The target is a bacterial corrinoid adenosyltransferase.

Target sequence: MPISTKKGDKGYTGLLGGRRVPKYHLKPETYGTLDELNSFIGMARATSKDKKVRKILFHIQNHLFIIGSELALSGGERDLLKGEITQKEVGWLNRLSSDFEKLLELTPGFVIYGETQISSLLDVARAVTRRVERLVAKLRSQKMLSNLKILEYLNRLSDVLYLLARYEEKKAHVKPKHPSYSKV

Starting nanobody, numbered sequentially along the chain: QVKLEESGGGLVQAGGSLRLSCAASERLYGISGMAWFRQAPGAEREFVAVIFWSSGRPYYADSVKGRFTISRDNAKVTVYLQMNNLKREDTAVYFCAVASNYSNLTGPGPYDYWGQGTQVTVSS

A model of the two together, with the target as the first chain:
Amino acid sequence: MPISTKKGDKGYTGLLGGRRVPKYHLKPETYGTLDELNSFIGMARATSKDKKVRKILFHIQNHLFIIGSELALSGGERDLLKGEITQKEVGWLNRLSSDFEKLLELTPGFVIYGETQISSLLDVARAVTRRVERLVAKLRSQKMLSNLKILEYLNRLSDVLYLLARYEEKKAHVKPKHPSYSKV
Amino acid sequence: QVKLEESGGGLVQAGGSLRLSCAASERLYGISGMAWFRQAPGAEREFVAVIFWSSGRPYYADSVKGRFTISRDNAKVTVYLQMNNLKREDTAVYFCAVASNYSNLTGPGPYDYWGQGTQVTVSS
Repeated sequence: MPISTKKGDKGYTGLLGGRRVPKYHLKPETYGTLDELNSFIGMARATSKDKKVRKILFHIQNHLFIIGSELALSGGERDLLKGEITQKEVGWLNRLSSDFEKLLELTPGFVIYGETQISSLLDVARAVTRRVERLVAKLRSQKMLSNLKILEYLNRLSDVLYLLARYEEKKAHVKPKHPSYSKV
Repeated sequence: QVKLEESGGGLVQAGGSLRLSCAASERLYGISGMAWFRQAPGAEREFVAVIFWSSGRPYYADSVKGRFTISRDNAKVTVYLQMNNLKREDTAVYFCAVASNYSNLTGPGPYDYWGQGTQVTVSS
């Protein structure tokens, strides 16, 4: 897959301090991070014993494939897309978030991850989702993103993964731990 | 463009009550929670209360537990803060905020939208 295109004028972009970096570094970094995310979600799906969670994660993996296809193409090649993320997919994540929040007794503080293997994998996937979101936001700032629903999807996805992690802990009858630096 | 509008601040005597409200200018989707923070002169902004958006479950800073009540109206995308038995140390600018994730709702990080703040002054 080509790293640079004719559409990247001079192949560089500006950064803090006036330095410019090649635009093509951002795209392959984004693709690789998206692939990493899909792999961790796959590990979580393979680890989960909950049929509903496994089905949700597989559906998310299909959406990530669509996102990867959208990110790989320049604006002039968008008619080669086999699908795109729309409000339908974002709405599905919103509905999941609402449903799981109502099932859970969430606390507002930081969570120390690690109480179960499945919840730990979901928390890793959540962290990687946030890294992909930052990379895609940077693509947007450089006018390299045509579908803003991808950013909305990634933002909602991190919430869904958080809730699924807490849900798996609830099913395992464990509670999340919180940082002890506020013991006074 | 989303805008949060706080109202209900003012001057009140110690022991008195105020009710703050905060409305979003347009419908928001994917809200994880809405919260109130406050900032006294010369201090850092501190957490006051949060309400989980879907469940309506509230959480409070220890300093306001039992005196303050947070509530919301989902349809109006509006959050309220009923402040009773106000003390001089409650004097601050009160900010409304909307969170788009669950990471740490007692800190400012998850809050994407902030109001301009409303002054609450508690006199002796």

The structures and binding effects described here are a prediction model's presumably sensible guesses, and none was measured.

## Y102→N

Y102→N, in the nanobody's CDR3, ranked far worse than the starting design, the first reference. The tyrosine had hydrogen-bonded to target E101 and lain against L106, D159, Y162 and L163. With asparagine, the complex could not be modelled reliably. A short, polar side chain probably cannot fill this partly hydrophobic site.

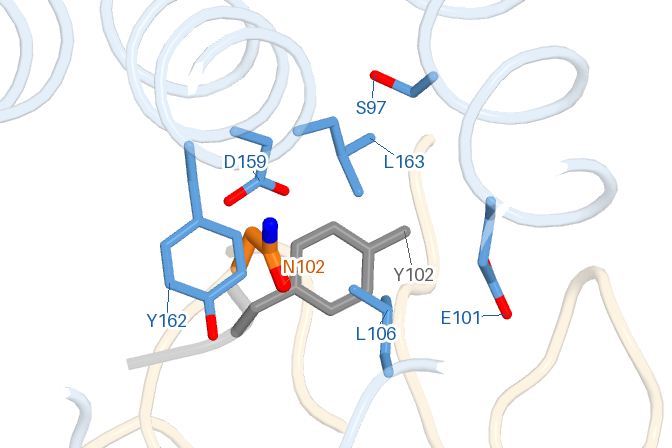
Y102→N on the reference pose near target E101, Y162 and L163, with the old side chain gray, the new one orange and target residues blue. In every panel, a dashed line is a polar contact in that particular model; the text counts only contacts that most of the models share.

## F52→W

In CDR2, F52→W came out level with the reference. Phenylalanine rested on the target's L106–P108 loop, and the larger indole kept that footing while also reaching E101. Nanobody N101 gained contact with target R130, but Y102 lost target L106 and S103 lost its hydrogen bond to R126. Either ring seemed acceptable, and phenylalanine stayed.

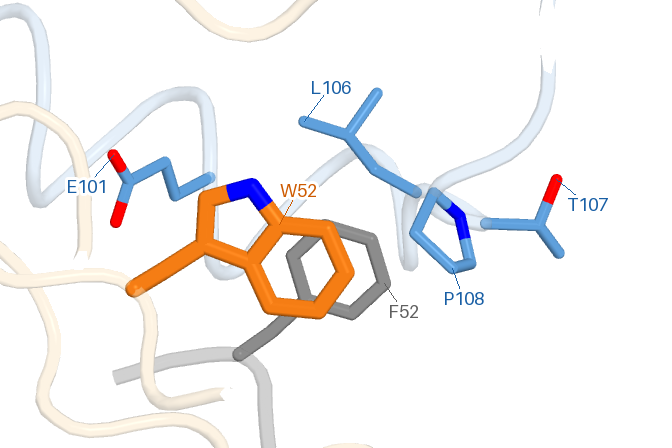
F52→W beside target E101, L106, T107 and P108.

## F52→D

F52→D was expected to be a much weaker binder. The phenylalanine's contacts with target L106, T107 and P108 gave way to an uncertain docking. Aspartate removes the nonpolar face both rings offered, and would probably put a negative charge near target E101.

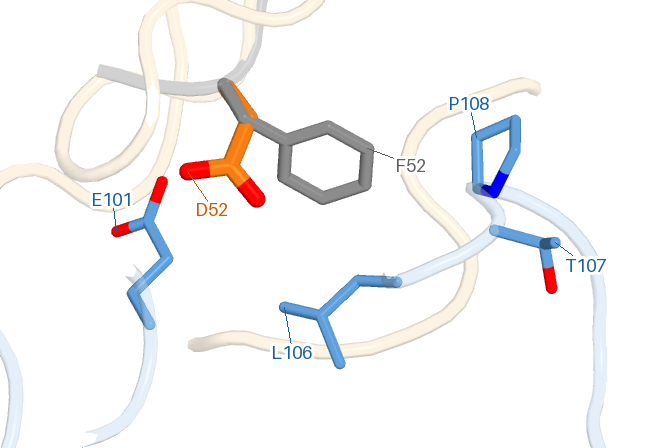
F52→D on the reference pose, with target E101 and L106–P108.

## S100→T

The CDR3 substitution S100→T left the ranking essentially unchanged and was not kept. Serine and threonine both hydrogen-bonded to target R156 through their backbone, which likely explains why an extra methyl group mattered so little.

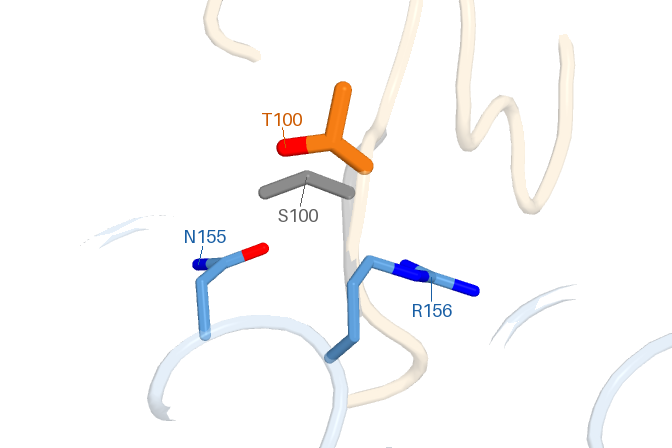
S100→T next to target N155 and R156.

## S55→P

S55→P, in CDR2, fell far behind in the prediction. The serine's backbone had hydrogen-bonded to target E101, whereas the proline variant found no convincing placement. Proline lacks an amide hydrogen and restricts the backbone, and either property could disturb this turn.

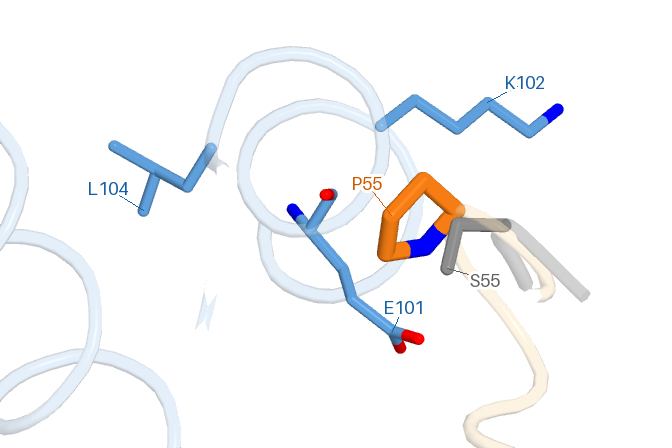
S55→P on the reference pose, near target E101, K102 and L104.

## L105→N

A large predicted loss followed L105→N in CDR3. Leucine had leaned on target P108 and shared a main-chain hydrogen bond with it. Asparagine could in principle make the same bond, yet no dependable pose emerged, suggesting that the nonpolar side chain helped seat the loop.

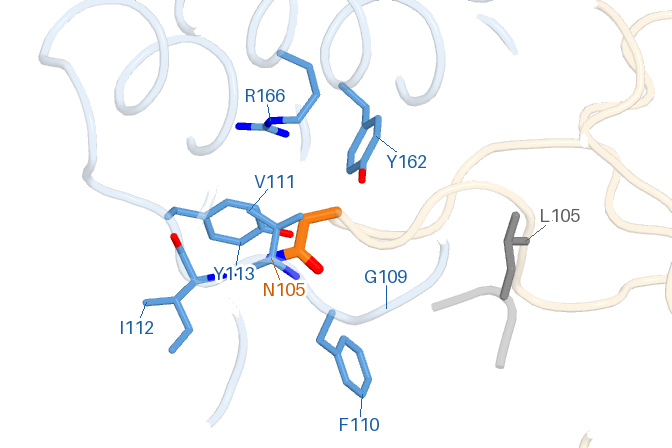
L105→N on the reference pose, among target G109–Y113, Y162 and R166.

## S55→R

S55→R ranked far worse than the reference. Serine's backbone bond to target E101 had no clear counterpart, since the arginine variant could not be docked with confidence. Although an arginine might pair with a glutamate, this result and the proline one suggest a turn that needs a small, adaptable residue.

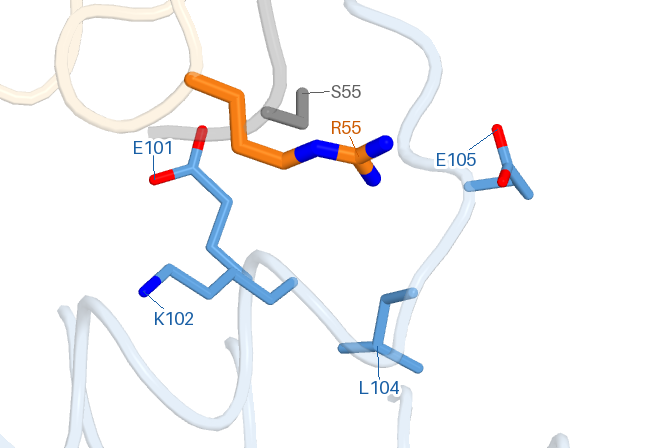
S55→R with target E101, K102, L104 and E105.

## N104→Q

With N104→Q in CDR3, predicted binding stayed about the same. Asparagine had lain against target F110, while glutamine only grazed R130. Nanobody Y29 and N101 gained hydrogen bonds to target E133 and S158, respectively, but S54 and S55 lost theirs to E101, as did S103 to R126. The trade apparently evened out, and the starting design remained the reference.

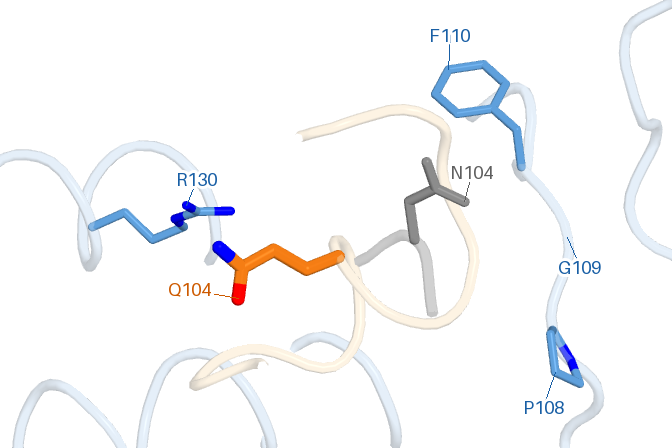
N104→Q near target P108, G109, F110 and R130.

## G107→R

G107→R, also in CDR3, came out ahead in the prediction and became the reference. Glycine had made no consistent contact, and arginine merely brushed target Y181, while nanobody S103 lost its hydrogen bond to R126. These contacts do not explain the gain. Replacing a flexible glycine may have steadied the loop.

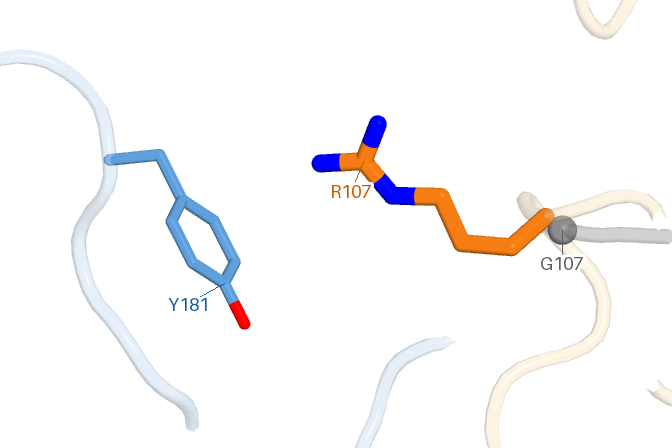
G107→R and target Y181.

## Y102→M

Added to the R107 design, Y102→M was predicted to boost binding and was carried forward. Methionine gave up tyrosine's contacts with target E101 and L106, but stayed against D159, Y162 and L163 and made a backbone hydrogen bond to D159. Nanobody I31 gained a backbone bond to target R156, and CDR2 rearranged its contacts, with F52 meeting E101 and S54 leaving it.

The tyrosine hydroxyl was thus dispensable. Taken with the asparagine result, this points to nonpolar bulk as the requirement, which flexible methionine may supply with a better fit.

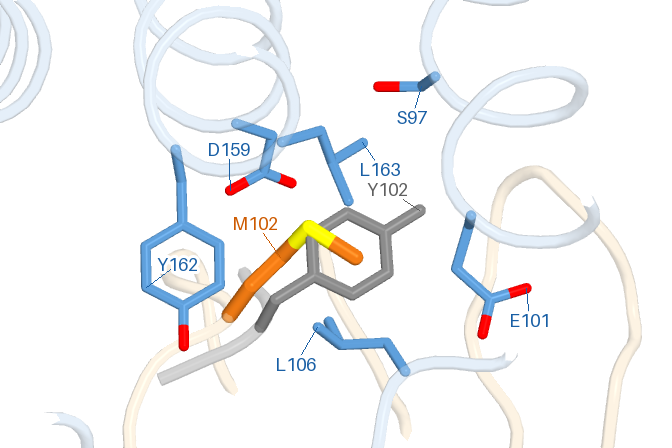
Y102→M amid target E101, L106, D159, Y162 and L163.

## R107→L

R107→L ranked on a par with the new reference, so arginine stayed. The faint touch on target Y181 disappeared and leucine found no lasting partner, though nanobody S103 gained contact with Y162. The earlier predicted gain therefore probably owed more to removing glycine than to adding charge.

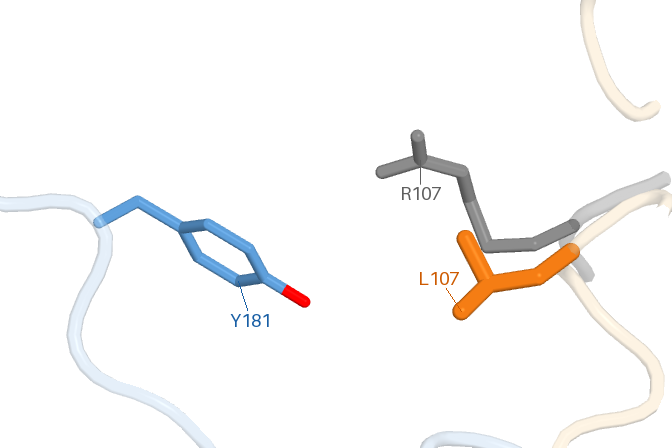
R107→L shown with target Y181.

## S32→T

In CDR1, S32→T brought neither a predicted gain nor a loss, and serine was retained. Threonine preserved the hydrogen bond to target D159 and fitted more closely against it, while nanobody F52 lost contact with L106. The shared hydroxyl seems to be the useful feature.

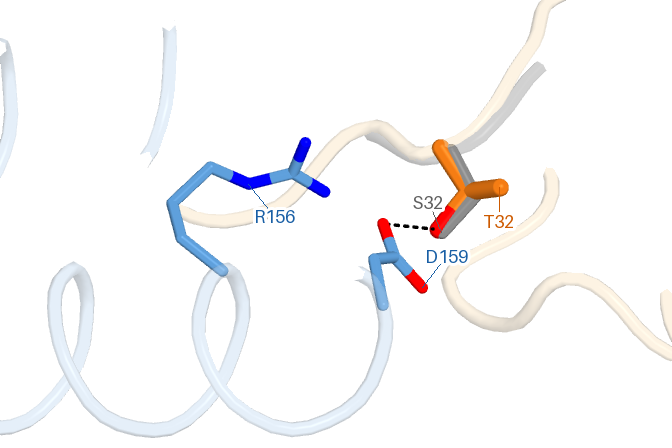
S32→T beside target R156 and D159.

## G30→N

G30→N, nearby in CDR1, was predicted to diminish binding sharply. Glycine had only skimmed target N155 and R156, and asparagine pressed against N155. However, nanobody I31 lost its backbone bond to R156, and F52 and S55 lost contact with E101 and S98, respectively. The side chain may have crowded the helix, or the loop may need a backbone conformation that favors glycine.

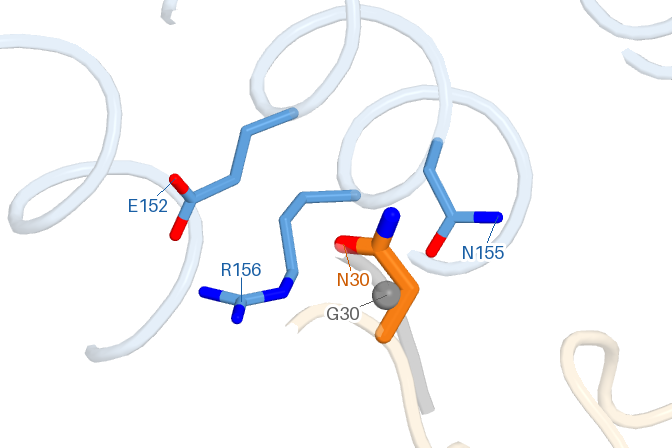
G30→N facing target E152, N155 and R156.

## M102→R

M102→R came out far behind the reference in the prediction. Arginine formed a salt bridge with target E101 and still touched Y162, but lacked methionine's backbone bond to D159 and its contacts with D159 and L163. Nanobody S55 also lost a hydrogen bond to E101, though S54 gained one to S97. As with asparagine, a polar end group appeared a poor replacement for hydrophobic packing.

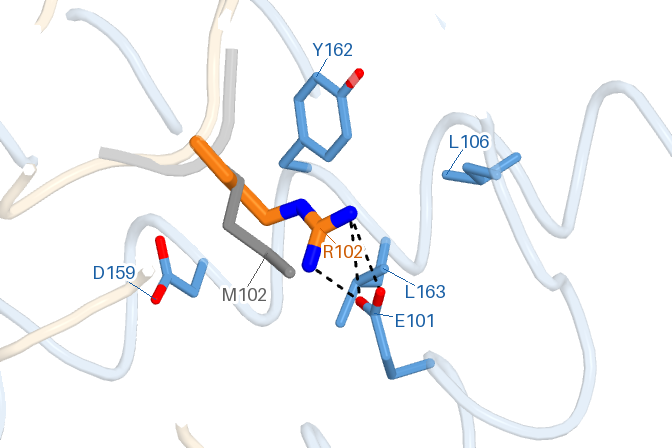
M102→R with target E101, L106, D159, Y162 and L163.

## N104→E

N104→E ranked better than the reference and was kept. In that reference, asparagine had lain against target F110 and hydrogen-bonded to the backbone of P108 and F110. Glutamate instead formed a salt bridge with R130. Nanobody S103 and N101 gained hydrogen bonds to target R130 and S158, respectively, while L105 let go of P108.

The similarly sized glutamine had made no difference, so charge is the likely cause, although that variant was tested before the other two substitutions were in place.

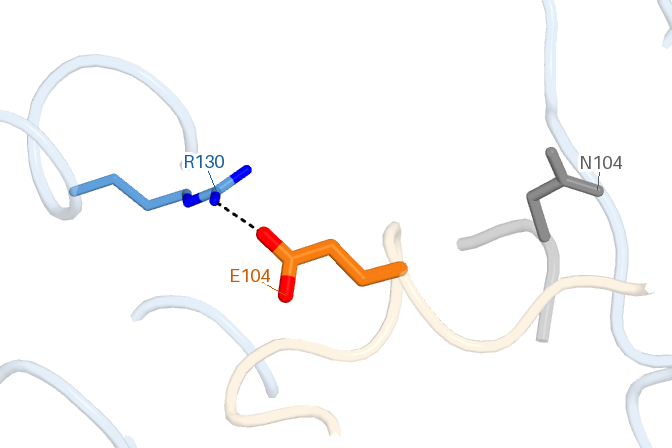
N104→E and target R130, with the previous binder laid onto the new pose.

## What the target wants

The best design carried Y102→M/N104→E/G107→R. It had a confidently modelled interface and was expected to be a much stronger binder than the start.

Final sequence: QVKLEESGGGLVQAGGSLRLSCAASERLYGISGMAWFRQAPGAEREFVAVIFWSSGRPYYADSVKGRFTISRDNAKVTVYLQMNNLKREDTAVYFCAVASNMSELTRPGPYDYWGQGTQVTVSS

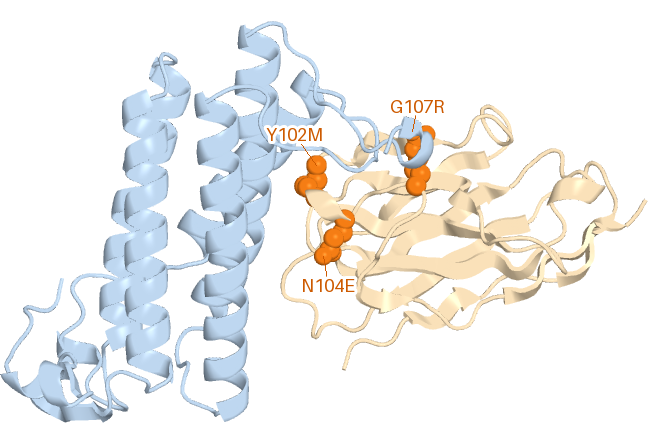
The whole final complex, with the target pale blue, the nanobody pale orange and the substituted side chains as orange spheres.

The predictions favor nonpolar bulk at three nanobody positions: methionine at 102 against target Y162 and L163, an aromatic ring at 52 against P108, and leucine at 105 beside the same target loop. Around these, they favor glutamate at 104 to pair with target R130, and serine or threonine at 32 to hydrogen-bond to D159. Position 100 works through its backbone and accepts either serine or threonine.

The modelled loops do best with glycine at 30, serine at 55 against target E101, and a residue other than glycine at 107, where arginine and leucine served about equally.

The predictions argue against short polar or charged side chains at 52, 102 and 105, proline or arginine at 55, and asparagine at 30. A salt bridge was favored at target R130, but one to E101 did not make up for lost hydrophobic packing.